# Substitutions in a nanobody against a RuvB winged helix domain

The target is a bacterial RuvB C-terminal winged helix domain-containing protein, with this sequence: MRRCGGDGTITLETARDALEMIQVDSMGLDHIDHKMLDSIIRNFRGGPVGLETIAATIGEESQTIEDVYEPYLLQIGFLQRTPRGRMVTEQAYRHMGIPYPKKQD

The starting binder is a nanobody (VHH): QVQLQESGGGLVQAGGSLRLSCAGSGRSLSLSQVAWFRQAPGKEREFVSSIWWEDGDPVYRDSVKGRFTIARDNAANAVYLQMNSLKPEDTAVYYCAAEGVEDSKLYWGQGTQVTVSS

Here is the predicted structure of the unmutated complex.
């Protein structure tokens, strides 16, 4: 199987990749996005947490997180960069269905 | 660069306790977090606990809450993980890792073996 490139040929691997892209939620988040947000919320109380620490926790390369996933999460306001690291926003908690802590830890 | 050294591992019977220590040395960097991870043979590395350096705010994975306590000692430039009520499932190599604020790098120790026998 080969990837479908500029030649217009559809391979099984290219079709599988496209199906994984289609399997996203209402905001366009895939399973890695969910794993990332869920981990920051549950393991780091929503942040702040550093990029390398996130990468180590979820088992992804930090370059992939920074280049592929983080830009969209920042753009839609689910993630913030602060001087102390990344933080998940109330909007993201709401989307994930997790109660947002208002004035604690 | 920051150098980290773990100590305090060993062999202990189930229900026992160990205290792990992660001491930093080398040039001084501002740290954001210090975390403990563990890896058992044939398994992926998993998060155990972390502490935010500035305010000492601890976080724990659910399976260790109430049994493990993480604390920092700014004067000793060290972090401790007190592990109580140990279970065979806690058997692993424990690594400390510290993330620098300025360089965003994660610095790892060499690991210390914890073995909990039934």
């Amino acid at each position: 199987m080969r990837r479908c490139g500029g030649d217009g040929t559809i391979t099984l691997e290219t079709a599988r990749d496209a199906l994984e892209m289609i399997q996203v939620d209402s905001m366009g988040l895939d399973h890695i996005d969910h794993k990332m947000l869920d981990s920051i919320i549950r393991n780091f109380r929503g942040g702040p947490v550093g990029l390398e620490t996130i990468a180590a926790t979820i088992g992804e390369e930090s370059q992939t997180i920074e280049d592929v996933y983080e830009p969209y999460l920042l753009q839609i306001g689910f993630l913030q960069r602060t001087p102390r690291g990344r933080m998940v926003t109330e909007q993201a908690y709401r989307h994930m269905g997790i109660p947002y802590p208002k004035k604690q830890d | 660069q920051v150098q980290l050294q773990e100590s305090g591992g060993g062999l202990v019977q189930a229900g026992g306790s160990l205290r792990l220590s992660c001491a930093g040395s080398g040039r001084s960097l501002s740290l954001s977090q210090v975390a403990w991870f563990r890896q058992a043979p044939g398994k992926e590395r998993e998060f155990v606990s972390s502490i935010w350096w500035e305010d000492g705010d601890p976080v724990y994975r659910d399976s260790v809450k109430g049994r493990f306590t993480i604390a920092r000692d700014n004067a000793a430039n060290a972090v401790y993980l007190q592990m109580n009520s140990l279970k065979p499932e806690d058997t692993a190599v424990y690594y400390c890792a510290a993330e620098g604020v300025e360089d965003s790098k994660l610095y790892w120790g060499q690991g210390t073996q914890v073995t909990v026998s039934s």

The target site spans a loop containing Arg45, Pro48 and Gly50, the flanking helices bearing Asn43, Phe44, Glu52, Thr53, Ala56 and Thr57, and Arg84 in another loop. All substitutions are in the nanobody, which is numbered sequentially rather than by an antibody scheme. Every structure and outcome here is a computer prediction, with nothing measured at the bench.

## 1. S50G and L106V

The nanobody's Ser50, in CDR2, grazes target Phe44, while its CDR3 residue Leu106 rests against target Glu52. What happens when both shrink?

The mutant ranks far lower than the starting design and has no reliable docked position. Lost packing could be responsible, but the effects of the two substitutions cannot be separated here.

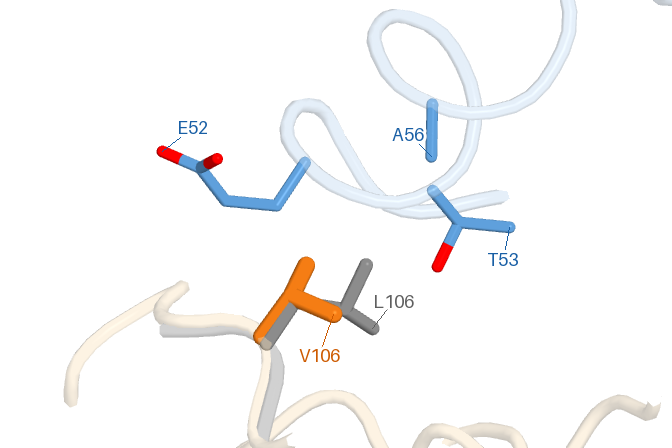
L106V beside target Glu52, Thr53 and Ala56, with the mutant overlaid on the earlier pose, the old side chain gray, the new one orange and target residues blue. The close-ups each come from a single predicted structure, whose polar contacts are dashed; a bond that most other predictions lack is treated as absent in the text.

## 2. E99P and L106V

Glu99, in CDR3, lies against target Gly50 and Glu52, hydrogen bonding to Thr53 and to the backbone of Glu52 and Thr53. How does proline fare here, alongside valine for Leu106?

The pair is predicted to impair binding severely, and the pose is uncertain. Proline lacks glutamate's hydrogen-bonding side chain, though the valine could also be to blame.

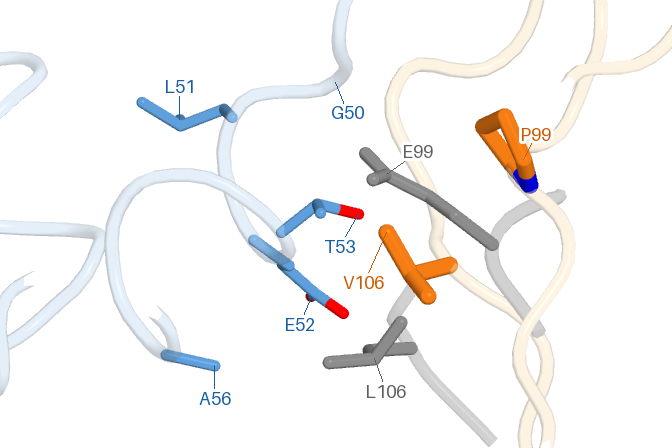
E99P and L106V near target Gly50, Glu52 and Thr53.

## 3. E99T and L106K

The nanobody's Glu99 and Leu106 both contact target Glu52. What do a short hydroxyl side chain and a positive charge do in their places?

This mutant underperforms badly in silico, with no dependable pose. Lysine might in principle pair with the target's glutamate, but any such benefit fails to rescue the combination.

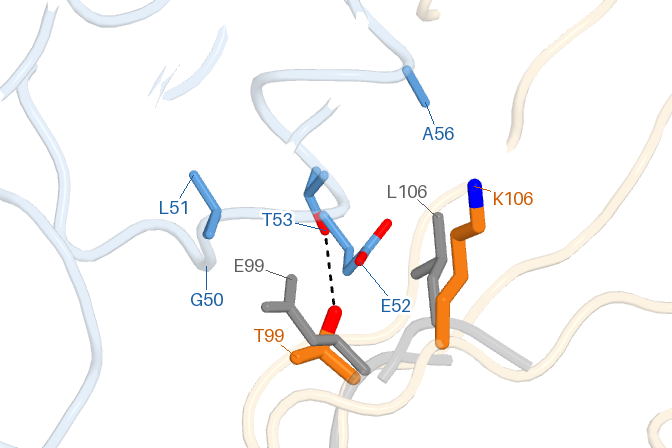
E99T and L106K near target Gly50, Glu52 and Thr53.

## 4. S28G and K105R

Ser28, in CDR1, has no lasting contact with the target, and Lys105, in CDR3, only brushes target Glu52. Do glycine and arginine make a difference?

The ranking is essentially unchanged, so the starting design stays. Neither new residue holds a contact, which fits peripheral positions. The nanobody's Glu99 loses its packing on target Gly50 and its bond to the Glu52 backbone without evident cost.

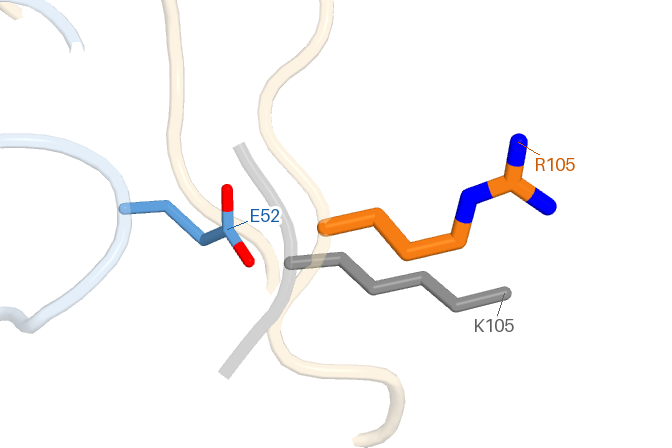
K105R beside target Glu52.

## 5. D57W and E99N

Asp57, in CDR2, forms a salt bridge with target Arg45, while the nanobody's Glu99 hydrogen bonds around target Thr53. What follows when both acids become neutral?

Predicted binding is greatly impaired, and the nanobody cannot be placed with confidence. Tryptophan cannot form a salt bridge and asparagine has less reach than glutamate, so either may contribute.

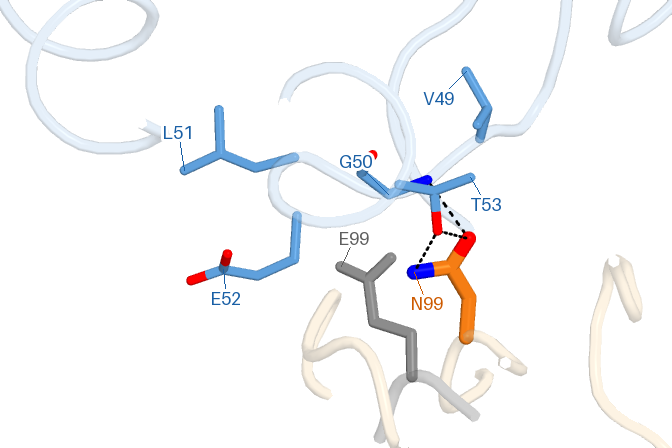
E99N near target Gly50, Glu52 and Thr53.

## 6. L106F

The nanobody's Leu106 packs against target Glu52. How does an aromatic ring compare?

Phenylalanine ranks lower and leaves the pose in doubt. It is hydrophobic like leucine, so its larger, flatter shape is the likelier difficulty.

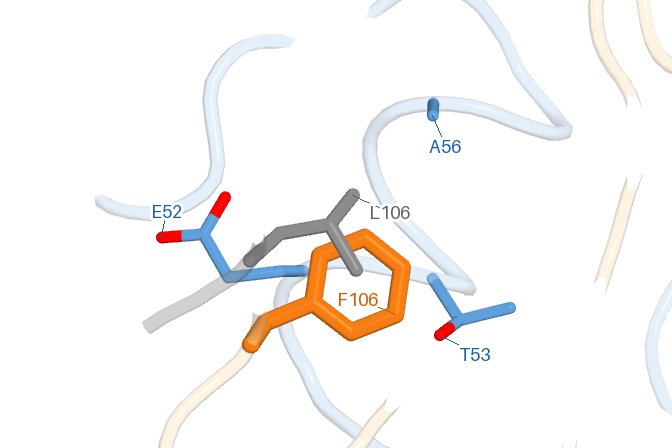
L106F near target Glu52, Thr53 and Ala56.

## 7. L106W

What if tryptophan, the largest side chain, takes Leu106's place against target Glu52?

The mutant underperforms heavily in silico, again without a trustworthy pose. Together with phenylalanine, this suggests limited room beside the target helix.

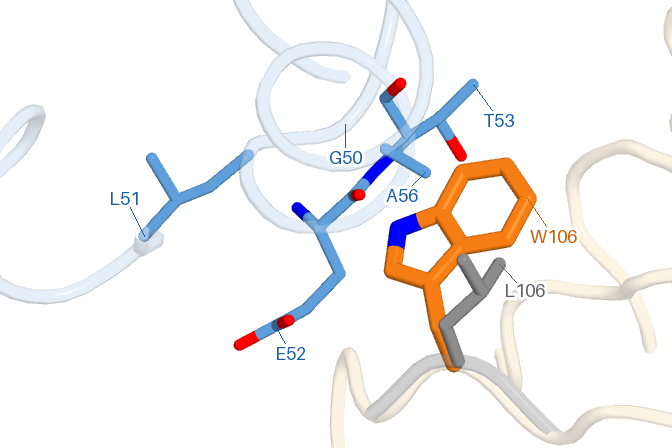
L106W near target Glu52, Thr53 and Ala56, with the mutant overlaid on the earlier pose.

## 8. L106V

Valine is one carbon smaller than Leu106 and branches closer to the backbone. How does it fare alone opposite target Glu52?

It ranks far lower, and no convincing complex emerges. Valine may be too short to reproduce leucine's packing. This substitution alone could account for the first two mutants' results, leaving the effects of S50G and E99P unknown.

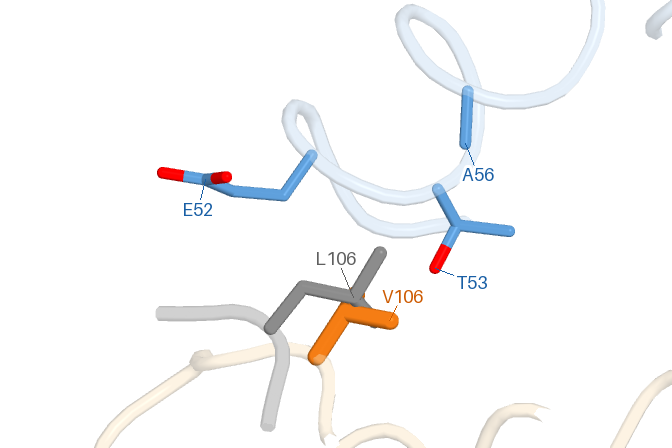
L106V near target Glu52, Thr53 and Ala56.

## 9. L106N

Asparagine resembles Leu106 in outline but is polar. What does it do against target Glu52?

The substitution is predicted to impair binding, although Asn106 still packs against that glutamate. Across this series, the position seems to need both leucine's shape and its nonpolar surface.

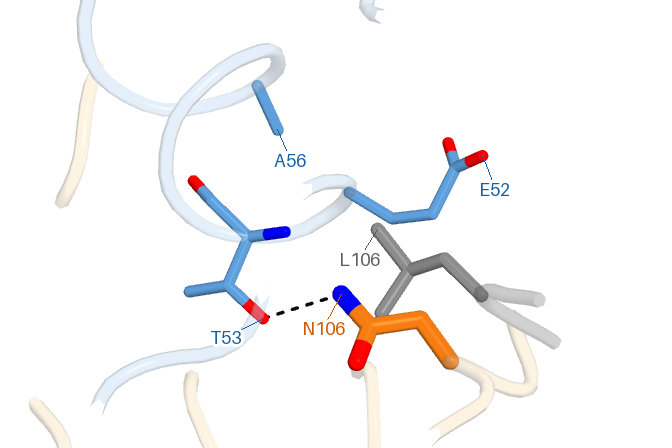
L106N near target Glu52, Thr53 and Ala56.

## 10. S28G and E54D

The nanobody's Ser28 has no stable target contact, and Glu54, in CDR2, just reaches target Arg84. What comes of glycine paired with a shorter acid?

The mutant outperforms the starting design in silico and becomes the best design so far, carrying both substitutions forward. Asp54 forms a salt bridge with target Arg84, while Gly28 remains unengaged. A better-placed carboxylate is the likely explanation, though neither substitution is tested alone.

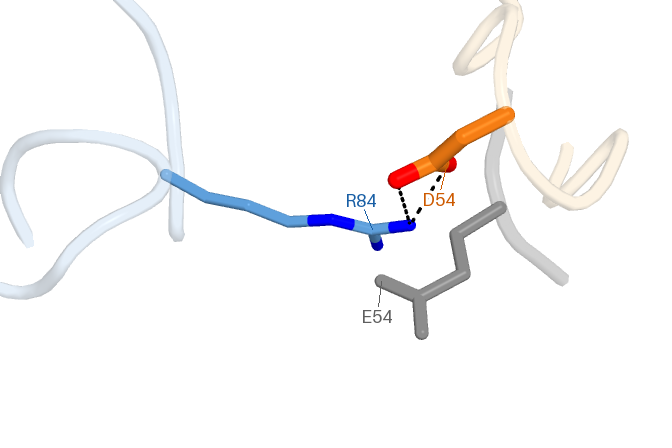
E54D beside target Arg84.

## 11. D55S and S104N

Asp55, in CDR2, also makes a salt bridge with target Arg84, and Ser104, in CDR3, skims target Glu52. How do serine and asparagine serve?

They rank below the best design so far. Ser55 has no lasting contact, and Asn104 still only skims Glu52. The nanobody's Val59 gains packing on target Asn43 and Arg45, but its Glu99 loses packing on Glu52 and a bond to the Thr53 backbone. The missing salt bridge is a plausible cause, though S104N may contribute.

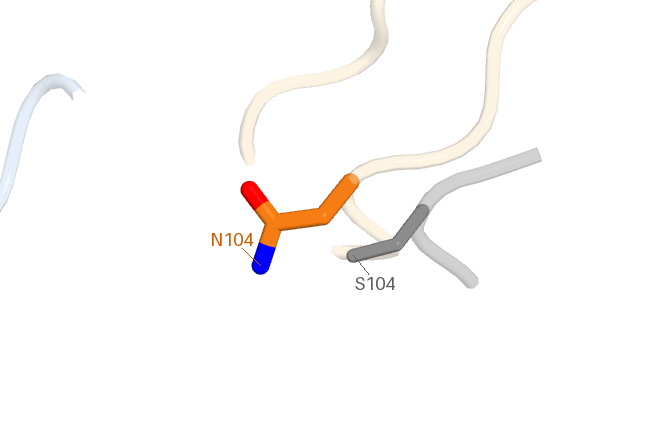
Close-up of S104N, with no target residue near enough to draw.

## 12. P58A

Pro58, in CDR2, hydrogen bonds through its backbone to target Arg45. What happens when its ring gives way to alanine?

This is predicted to improve binding greatly, and the mutant becomes the best design so far. Ala58 keeps the backbone bond. The nanobody's Val59 now packs against target Arg45, and its Gln33 packs against Thr53 and bonds to the Gly50 backbone. Removing proline's constraint may let the nanobody settle more snugly.

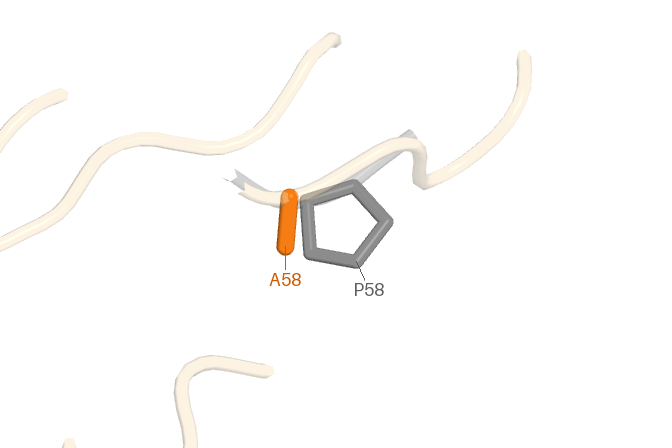
Close-up of P58A, with no target residue near enough to draw.

## 13. S50E and S104H

The nanobody's Ser50 and Ser104 lightly touch target Phe44 and Glu52, respectively. What is the effect of larger side chains at both?

The mutant ranks about level with the best design so far and is not kept. Glu50 grazes target Phe44 and Thr53, and His104 grazes Glu52. The nanobody's Gln33 loses its contacts with target Gly50 and Thr53, so these may be dispensable or compensated for.

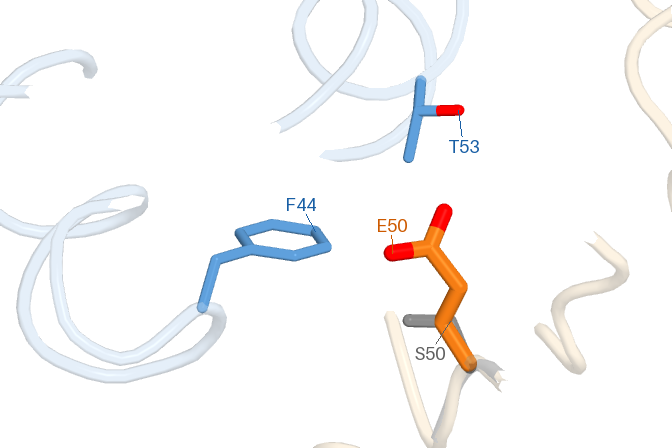
S50E near target Phe44 and Thr53.

## 14. Q33E

Gln33, in CDR1, hydrogen bonds to the target's Gly50 backbone and to Thr53, against which it also packs. Does a negative charge matter here?

Predicted binding stays about the same, and glutamine is retained. Glu33 makes the same contacts, probably because it has similar length and also accepts hydrogen bonds. The nanobody's Trp52 loses packing on target Pro48, and its Glu99 loses Gly50 packing and the Thr53 backbone bond, with no net penalty.

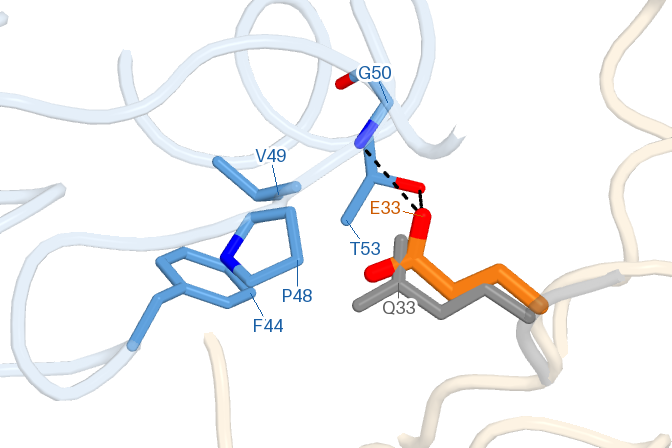
Q33E near target Pro48, Gly50 and Thr53.

## 15. D55E and S104T

The nanobody's Asp55 pairs with target Arg84, and its Ser104 brushes target Glu52. What does one extra carbon on each do?

The mutant falls far below the best design so far in the ranking. Glu55 pairs with target Arg45 instead, Thr104 packs against Arg84, and Ala58 loses its backbone bond to Arg45. These exchanges suggest a less favorable seating, which either substitution might cause.

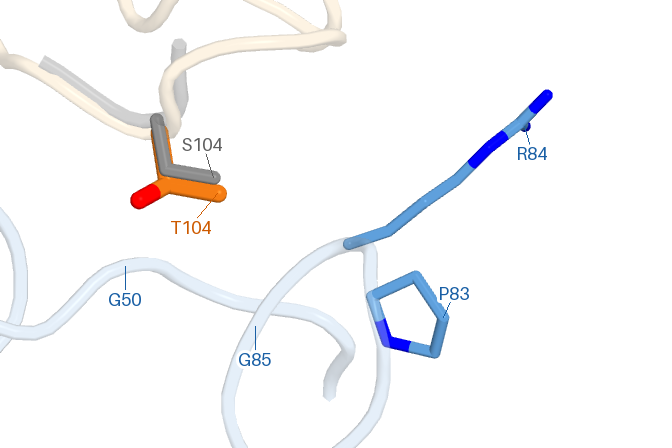
S104T near target Gly50, Pro83 and Arg84, with the previous binder overlaid on the new pose.

## 16. S104G

Ser104 has only a glancing contact with target Glu52. What happens without its side chain?

The mutant underperforms sharply in silico, and the pose shifts. Gly104 now grazes target Gly50. The nanobody's Gln33 leaves Gly50 and Thr53 for Phe44 and the Pro48 backbone, while its Ser50 bonds to the target's Asn43 backbone. Serine's faint contact does not explain so large a drop, but glycine may make CDR3 too flexible.

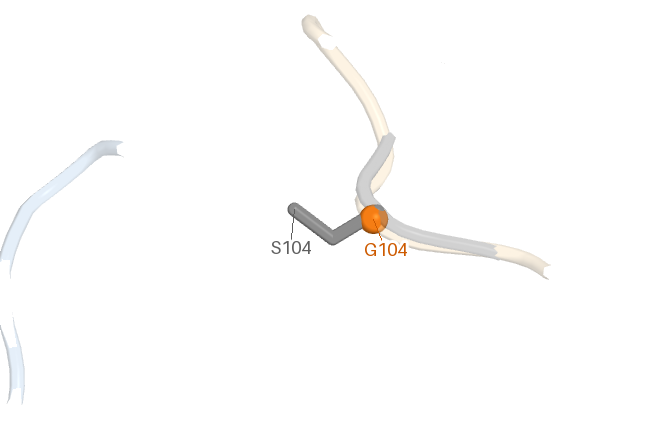
S104G with the previous binder overlaid on the new pose and no target residue near enough to draw.

## 17. E99Y

The nanobody's Glu99 packs against target Gly50 and Glu52 and hydrogen bonds to Thr53, including its backbone. How does tyrosine compare?

It is predicted to impair binding severely. Tyr99 keeps the packing but loses the bonds to Thr53. The nanobody's Gln33 also loses its Gly50 bond and Thr53 packing, while Leu106 gains a backbone bond to target Glu52. Glutamate's carboxylate probably suits the start of this helix, where backbone NH groups are exposed, in a way that packing cannot replace.

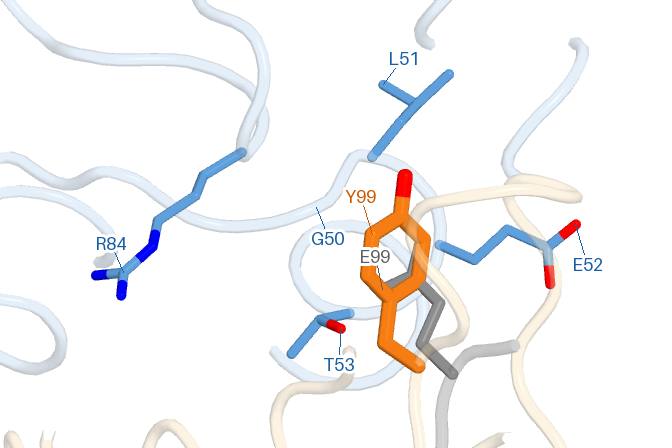
E99Y near target Gly50, Glu52, Thr53 and Arg84.

## What this target wants from a binder

The best design overall carries S28G, E54D and P58A, ranks far above the start and has a confidently predicted interface: QVQLQESGGGLVQAGGSLRLSCAGSGRGLSLSQVAWFRQAPGKEREFVSSIWWDDGDAVYRDSVKGRFTIARDNAANAVYLQMNSLKPEDTAVYYCAAEGVEDSKLYWGQGTQVTVSS

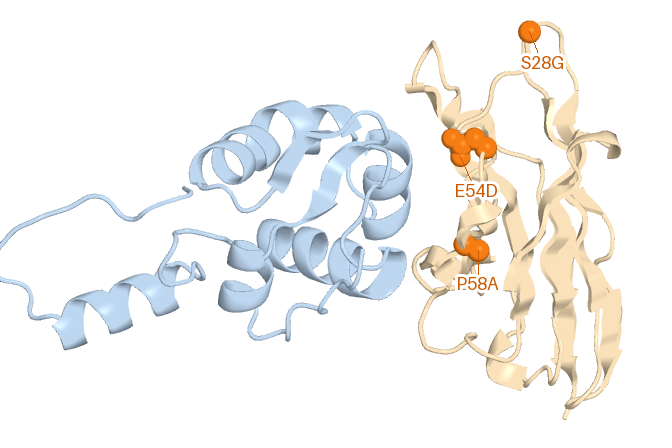
The final complex, with the target pale blue, the nanobody pale orange and side chains that differ from the start as orange spheres.

The predictions favor an acidic CDR2, with Asp54 and Asp55 facing target Arg84 and Asp57 facing Arg45, although these residues are never varied alone. At nanobody position 58, alanine is strongly preferred to proline. They also favor Glu99 for hydrogen bonding to target Thr53 and Leu106 for packing against Glu52, while position 33 accepts glutamine or glutamate.

Unaltered nanobody residues complete the modelled interface. Phe37, Phe47, Val59 and Trp108 provide hydrophobic cover for the target surface around Asn43, Phe44, Ala56 and Thr57. The nanobody's Trp52 lies against target Pro48 and Arg84, and its Glu44 pairs with target Lys35.

The predictions argue against aromatic, shorter or polar replacements for Leu106, tyrosine at 99 and glycine at 104. They also warrant caution with Asp55, since both mutants that alter it, each with a change at 104, rank lower.